The target was HypA, a bacterial nickel metallochaperone involved in hydrogenase maturation. The binding site comprised its N-terminal segment and a helix near the middle of the chain, with the adjoining loop.

Target sequence: MHDLLAAKDILDAALKEAERKNLKKITKLVIELGKIIDHGEGISQENLEFNLKMVAKGTLAENAQIVIKGINQPVVRLVELEGE

Starting minibinder (93 residues): SRLRLVLEFEFEDFNGDPWRALVLKDEDDGAYVIRFKNLNTGEVDELRLTRRRAGYILKALFERAESTGNTKMMADIEEYLRKEYGDEVFLEQ

Co-folded model of the target and the binder:
């Protein structure tokens, strides 16, 4: 539902983890996307991917490969990142 | 803070939901707030951004407007970006 807010939360988590690992670039983000029904709609994969790419511009993640995996849990979470 | 509306446009998301975006400039520190409202559900999302990050996000929205044939959104964003960020904003990919 809040796919823009979800995208921002994912990016913030990724940037925090990259800082902790002293990464200079994030090359891949793996996200698990479940069905979260709060106002009659779940977050679409296409909206989440677009919004994540949008908010990532100008950050360490701006060219990261985005992999979204569907799951049967009501969550959206970053489960893996790769970087250099 | 003193937010001034500097750009407004509408678009459809990948589900076909209509959205209205308001781009507000904070006159006190030059930051931006981009507020998105889903016109079907009434949900509001917003981002508070540096001027630099706002430019990148508006360029991404311009590219979406271009790819979806939303000529008014495309023109409005381009006009603002060229006026406030300069022509070079369209040379980066």
């Amino acid at each position: 539902m809040h796919d823009l807010l979800a995208a921002k939360d994912i990016l913030d988590a990724a940037l925090k983890e990259a800082e902790r690992k002293n990464l200079k670039k994030i090359t891949k983000l793996v996200i698990e996307l479940g069905k979260i029904i709060d106002h009659g709609e779940g977050i679409s994969q296409e909206n989440l991917e677009f919004n994540l790419k949008m908010v990532a511009k100008g950050t360490l993640a701006e060219n990261a490969q985005i992999v979204i995996k569907g799951i049967n849990q009501p969550v959206v979470r970053l489960v893996e990142l790769e970087g250099e | 803070s003193r937010l001034r509306l500097v750009l407004e446009f509408e678009f459809e998301d990948f589900n076909g939901d209509p959205w209205r975006a308001l781009v507000l400039k904070d006159e006190d520190d030059g930051a931006y707030v981009i507020r998105f409202k889903n016109l079907n559900t009434g949900e509001v999302d917003e981002l508070r951004l540096t001027r630099r990050r706002a430019g990148y996000i508006l360029k991404a929205l311009f590219e979406r407007a271009e790819s979806t044939g939303n000529t008014k959104m495309m023109a409005d964003i381009e006009e603002y970006l060229r006026k406030e960020y300069g022509d070079e904003v369209f040379l980066e990919q």

In the starting model, the binder's third and fourth strands and first helix covered a hydrophobic patch formed by target L4, F50, M54 and V55, while its first strand and the following loop met target N47. All structures and all changes in binding described here were computed, and none was checked by experiment. Mutations always refer to the binder, and each variant was compared with the parent sequence, the best design up to that point.

## Variant 1: D45K and L47M

Both mutations lay in strand 4, where D45 rested against target L4 and L47 against target L4 and V55. The pair was predicted to weaken binding. No reliable complex was obtained, and this variant alone could not separate the charge reversal from the change in hydrophobic shape.

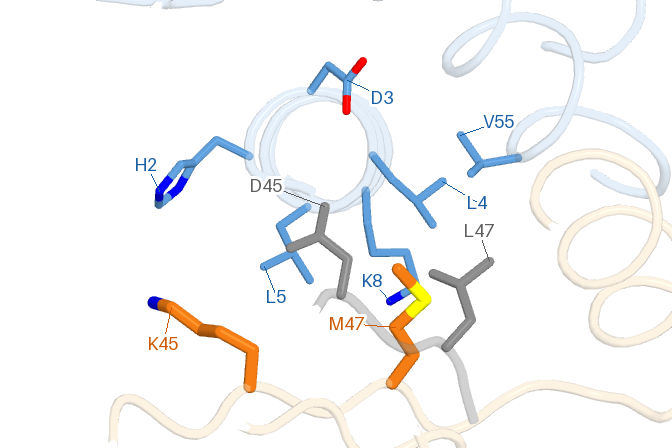
D45K and L47M near target L4, K8 and V55, with old side chains in gray, new ones in orange and target residues in blue. In every panel, a dashed line is a polar contact in that particular model; the description keeps to bonds found in a majority of the models.

## Variant 2: R53E

R53E reversed the charge of a helix 1 residue that hydrogen-bonded to the backbone of target V55 and K57. Predicted binding was weaker, and the binder could not be placed with confidence. Glutamate cannot donate hydrogen bonds to backbone carbonyls as arginine does, which may explain the loss.

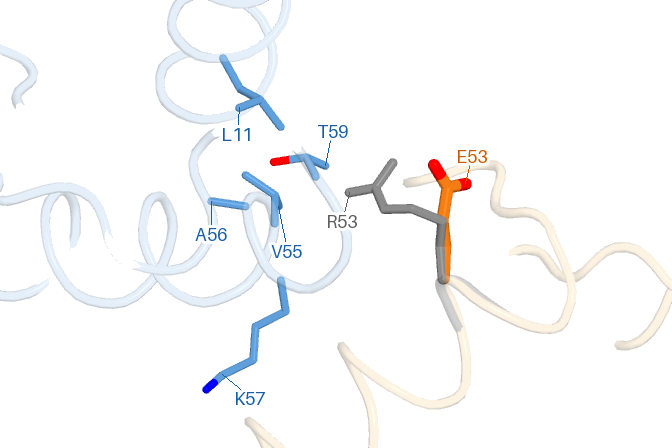
R53E, superimposed on the parent pose, near target V55 and K57.

## Variant 3: D13L and R53A

D13L replaced a strand 1 aspartate that lay against target N47 and hydrogen-bonded to it, while R53A truncated the arginine that reached the backbone of target V55 and K57. The result was a large predicted loss, with no dependable pose. Removing polar contacts from separate parts of the site probably contributed, although the share of each mutation was unknown.

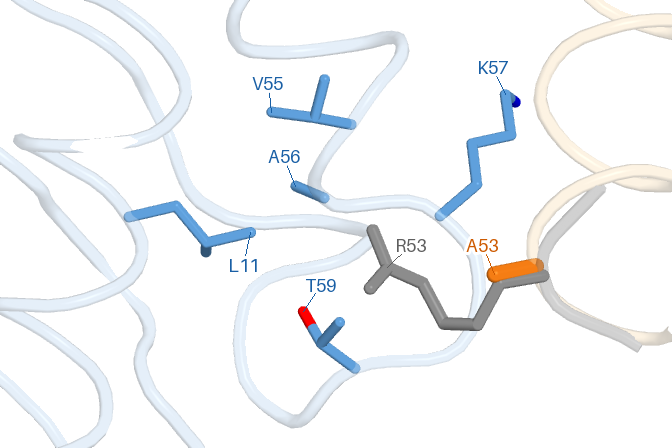
R53A, superimposed on the parent pose, near target V55 and K57.

## Variant 4: L47M

L47M was tested alone, changing the strand 4 leucine that touched target L4 and V55. It was predicted to weaken binding even without D45K, and the binding mode was uncertain. Methionine is hydrophobic but unbranched and flexible, so shape may have mattered here as well as hydrophobicity.

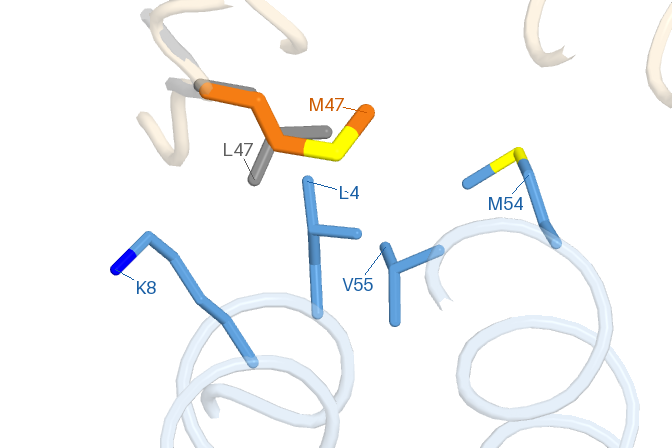
L47M, overlaid on the parent pose, with target L4, K8, M54 and V55.

## Variant 5: F14N and N15D

These mutations altered adjacent loop residues. F14 lay against target E46, N47 and F50 and hydrogen-bonded to N47 through its backbone, whereas N15 only grazed target S44 and N47. Predicted binding was weaker, and no reliable pose emerged. Loss of the aromatic ring was a plausible cause, but F14N was not tested alone.

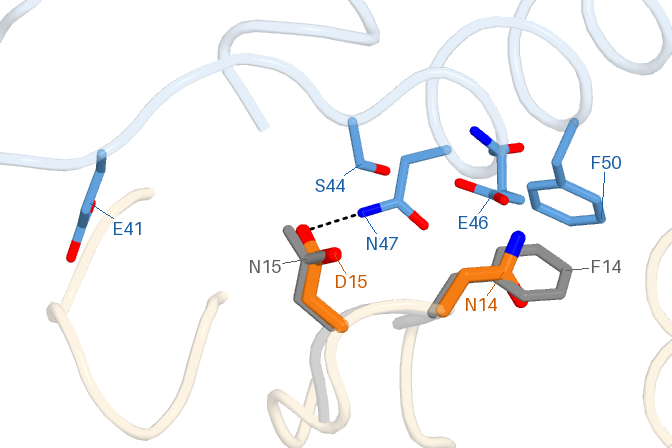
F14N and N15D with target S44, E46, N47 and F50.

## Variant 6: R53V and R64K

Two helix 1 arginines were replaced: R53, which bonded to the backbone of target V55 and K57, and R64, which leaned on target F50. A large loss was predicted, and the complex could not be modelled confidently. Valine offers no side-chain hydrogen bonds and lysine lacks arginine's flat guanidinium group, so either change could have contributed.

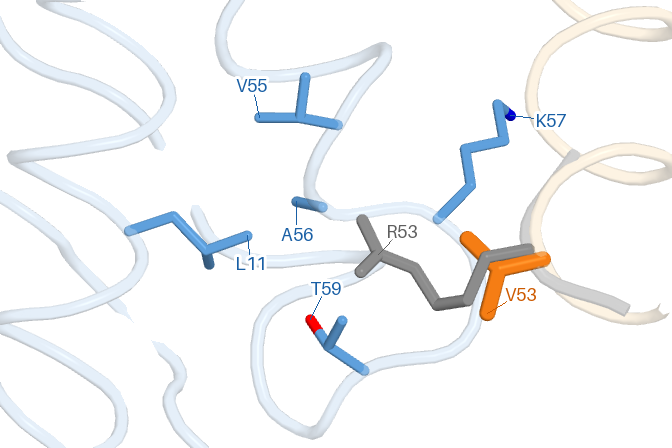
R53V, overlaid on the parent pose, near target L11, V55 and K57.

## Variant 7: L61A

L61A shortened a helix 1 leucine seated against target F50 and M54. This single mutation was predicted to weaken binding greatly and left the binder without a well-defined pose. Alanine was probably too small to cover these side chains at the heart of the hydrophobic patch.

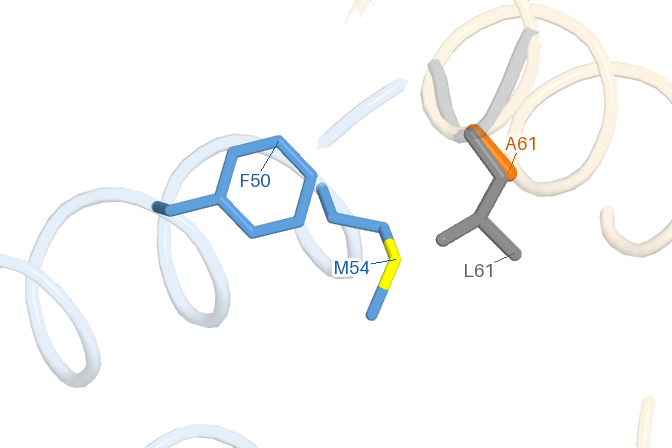
L61A, superimposed on the parent pose, with target F50 and M54.

## Variant 8: N15D

N15D alone placed a negative charge at the loop position that had lightly brushed target S44 and N47. It was predicted to strengthen binding, and the variant became the parent sequence. D15 hydrogen-bonded to both target residues, suggesting that a carboxylate suited their hydroxyl and amide donors. In hindsight, this implicated F14N in the loss of variant 5.

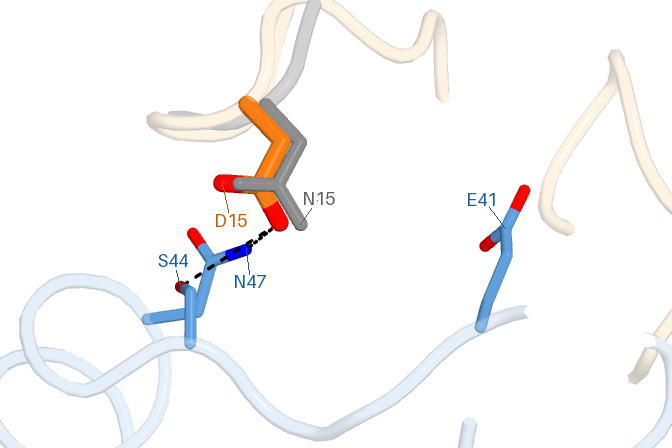
N15D with target E41, S44 and N47.

## Variant 9: I57F

I57F enlarged a helix 1 residue in contact with target M54. Predicted binding was weaker. The ring kept that contact and also reached target L4, but packing was lost between binder D13 and target N47, binder D45 and target L4, and binder L47 and target V55. The extra bulk may have displaced the rest of the interface.

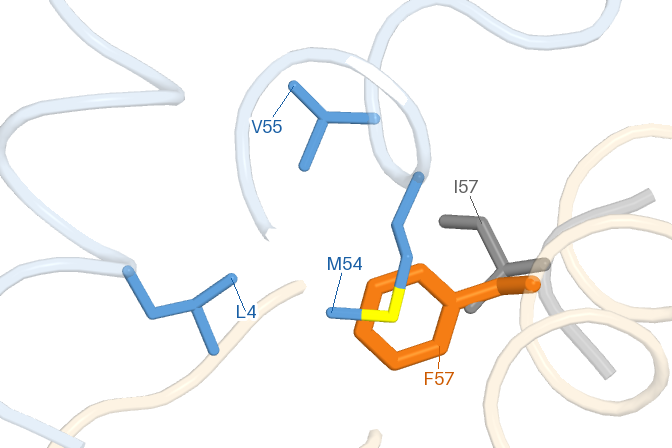
I57F with target L4, M54 and V55.

## Variant 10: V44A and Y56N

V44A changed a strand 4 residue with no consistent target contact, and Y56N changed a helix 1 tyrosine lying over target K57 and G58. Together they gave a predicted loss. A44 likewise made no stable contact, N56 touched only target K57, and target V55 exchanged binder L47 for binder I57 as a partner. These shifts did not reveal which mutation was responsible.

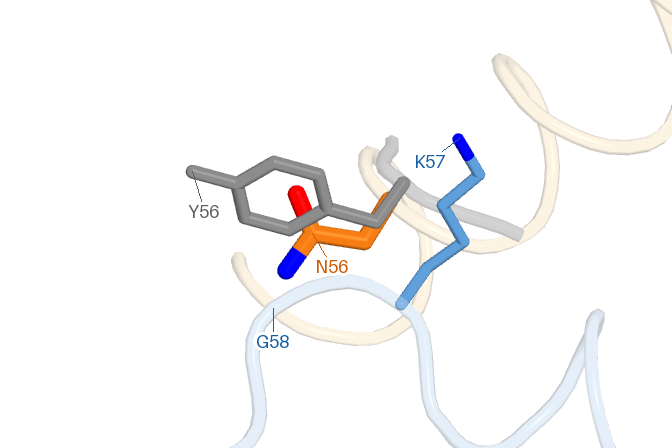
Y56N with target K57 and G58.

## Variant 11: D15F and T41R

D15F replaced the loop aspartate bonded to target S44 and N47, and T41R replaced a loop threonine that scarcely reached target M1. Predicted binding was much weaker, with no trustworthy pose. Phenylalanine cannot reproduce the aspartate's hydrogen bonds, which offered a likely explanation, although an effect of T41R could not be excluded.

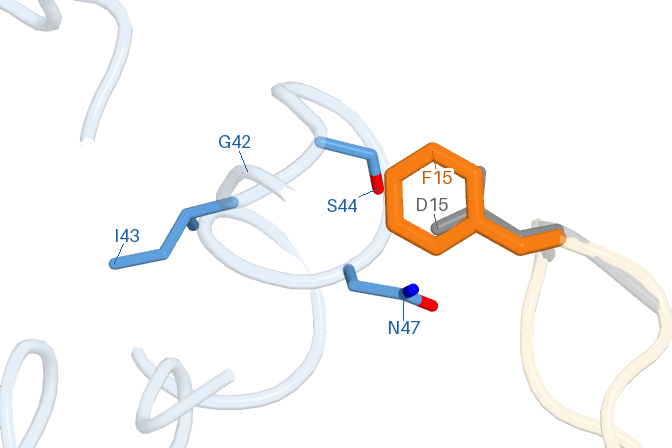
D15F, overlaid on the parent pose, near target S44 and N47.

## Variant 12: L47I and L49V

Two strand 4 leucines became β-branched residues. L47 had touched target L4 and V55, while L49 had no persistent contact. The pair produced a large predicted gain and joined N15D in the parent sequence.

I47 now lay against target L4, L5 and K8, and V49 also met K8. Binder D45 gained contact with target H2 and a hydrogen bond to the backbone of target D3. Binder F36 reached target M54, although binder L61 lost target F50. Because β-branched residues favor extended backbones, they may have seated strand 4 more closely along the target's N-terminal segment. Neither mutation could be credited separately.

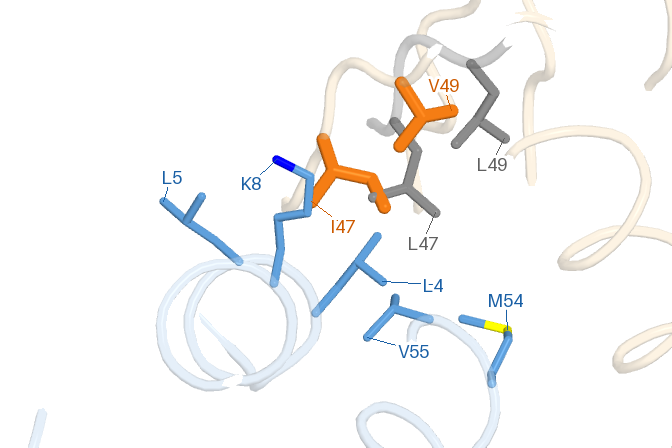
L47I and L49V with target L4, L5, K8 and V55.

## Variant 13: Y56N

Y56N was introduced by itself, again removing the tyrosine that covered target K57 and G58. Predicted binding was stronger, and the mutation was carried forward. N56 retained only target K57, which gained binder K59 as a partner and lost binder A60, while binder L61 returned to target F50. The smaller side chain may have let helix 1 settle more favorably. The contrast with variant 10 cast suspicion on V44A, though the parent sequences differed.

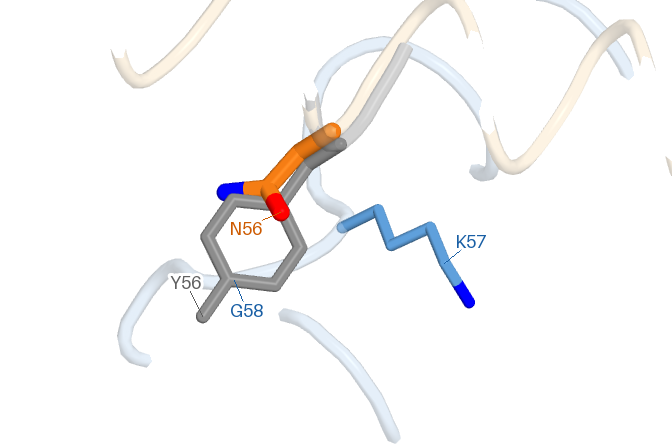
Y56N beside target K57 and G58.

## Variant 14: D45Y

D45Y replaced a strand 4 aspartate that now touched target H2 and L4 and hydrogen-bonded to the backbone of target D3, L4 and L5, despite the nearby negative charge of D3. A large loss was predicted, and no reliable complex was found. The aspartate probably capped the exposed backbone amides at the start of the target helix, a role that a bulky tyrosine would fill poorly.

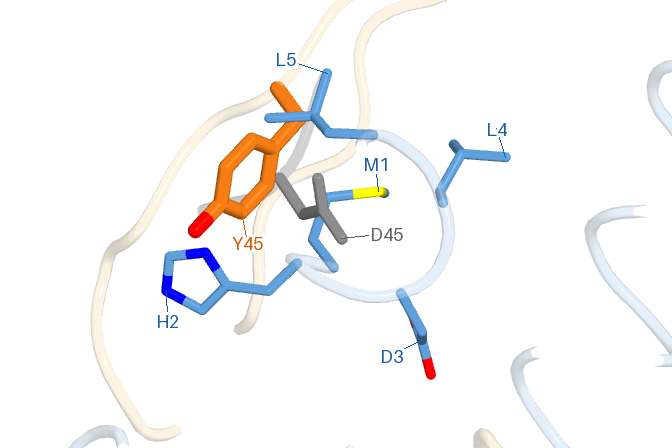
D45Y with target H2, D3, L4 and L5.

## Variant 15: V44A

V44A was made alone, in a parent sequence where the V44 backbone hydrogen-bonded to target H2. It was predicted to weaken binding greatly. That bond disappeared, as did those from binder D45 to the backbone of target D3, L4 and L5. Since alanine has the same backbone groups, the effect was probably indirect, with valine holding strand 4 in the shape these bonds required.

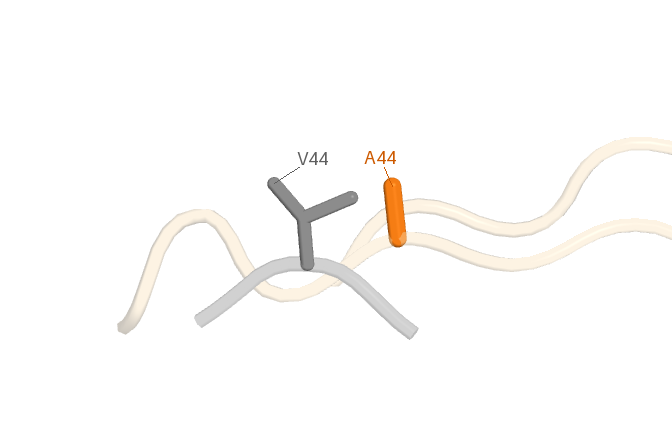
V44A, with no target residue near enough to be drawn.

## Variant 16: E46Q

E46Q neutralized a strand 4 residue in marginal contact with target L4 and L5. Predicted binding was essentially unchanged, and the parent sequence was retained. Q46 made the same glancing contacts, suggesting that the charge here mattered little.

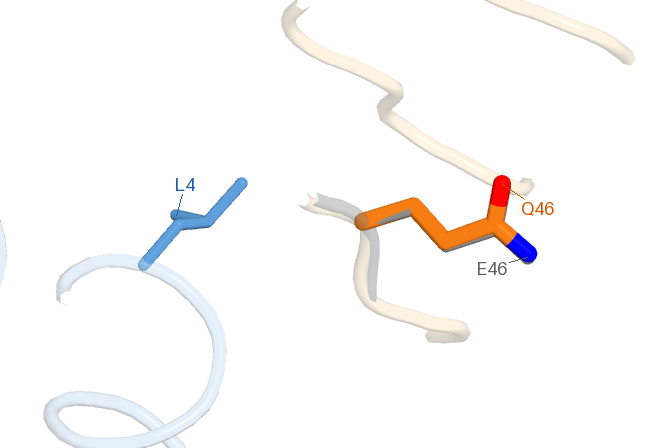
E46Q with target L4.

## Variant 17: R53L

R53L replaced the helix 1 arginine, which in this parent sequence formed a salt bridge with target D12 while lying near the positive charge of target K8. Predicted binding was much weaker. L53 rested on target K8 and binder N56 bonded to the backbone of target K57, but binder V49 and K59 lost their respective contacts with those residues. The new packing apparently could not make up for the salt bridge. Like the earlier replacements at this position, leucine lacked a positive, hydrogen-donating tip.

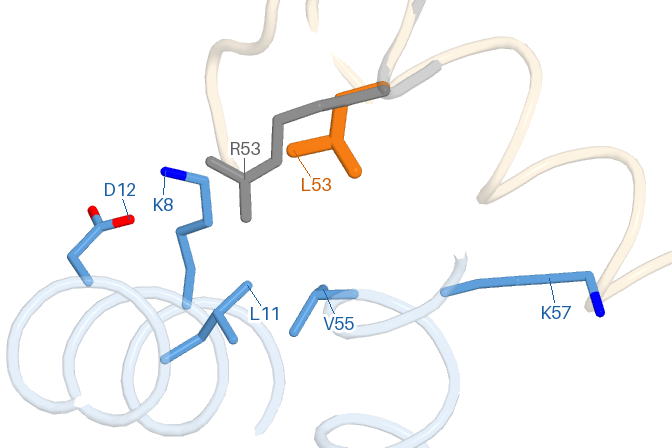
R53L with target K8, D12 and K57.

## Variant 18: D13N and F14D

These mutations moved a negative charge from strand 1 into the following loop. D13 had touched target N47, and F14 had covered target E46, N47 and F50, with a backbone hydrogen bond to N47. The outcome was a predicted loss. N13 added a hydrogen bond to target N47 and binder A60 regained target K57, but D14 only skimmed target E46 and N47. As in variant 5, the missing ring was the likely cause, though its effect was not isolated.

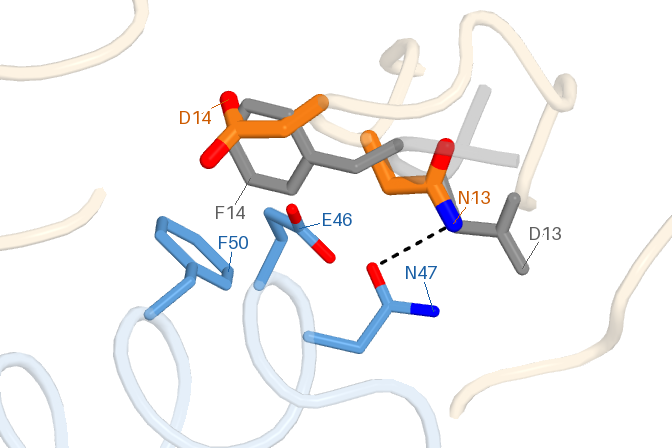
D13N and F14D with target E46, N47 and F50.

## Variant 19: D45Q and I47Y

D45Q changed the aspartate bonded to the backbone of target D3, L4 and L5, and I47Y changed the isoleucine nestled against target L4, L5 and K8. The combination gave a large predicted loss and an uncertain pose. The longer, neutral glutamine may have capped the helix poorly, or the tyrosine may have crowded the interface, and the two possibilities could not be distinguished.

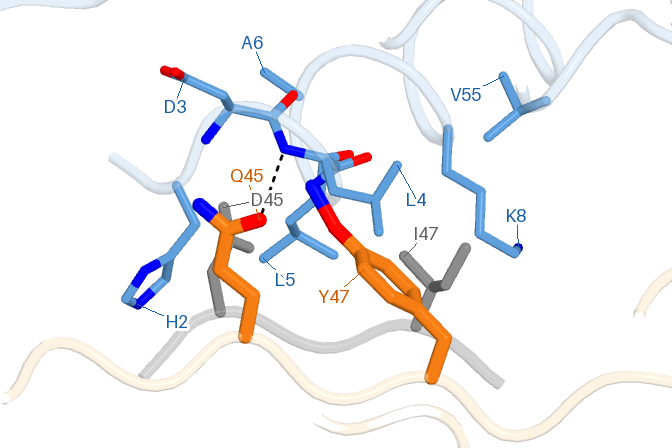
D45Q and I47Y with target D3, L4, L5 and K8.

## Final design and site preferences

The best design was variant 13, carrying N15D, L47I, L49V and Y56N. Its predicted binding was much stronger than that of the starting design, and its interface was modelled with confidence.

Final sequence: SRLRLVLEFEFEDFDGDPWRALVLKDEDDGAYVIRFKNLNTGEVDEIRVTRRRAGNILKALFERAESTGNTKMMADIEEYLRKEYGDEVFLEQ

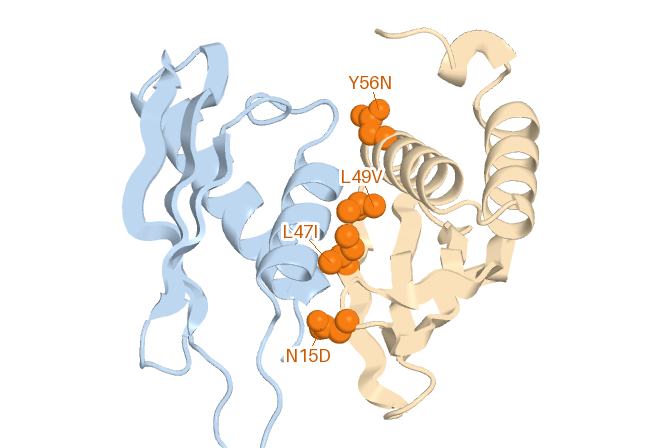
The final complex, with the target in pale blue, the binder in pale orange and side chains that differ from the start as orange spheres.

The predictions favored closely fitted hydrophobic side chains over the central patch: binder L61 on target F50 and M54, binder I57 on target M54 and V55, and an aromatic ring at binder position 14 beside target F50. Along the target's N-terminal helix, they favored β-branched binder residues, namely V44 and the I47 and V49 pair, with an aspartate at position 45 to accept hydrogen bonds from the target backbone.

At the polar edges, the preferred binder residues were an aspartate at position 15 facing target N47, an arginine at 53 facing target D12, and asparagine rather than tyrosine at 56 beside target K57, which also formed a salt bridge with binder E63. Binder position 46 tolerated the loss of its charge. The predictions argued against shrinking binder residues 44 or 61, placing aromatic bulk at 45 or 57, using methionine at 47, or replacing R53. Less directly, the paired mutations argued against giving up the ring of binder F14 or the carboxylate of binder D15.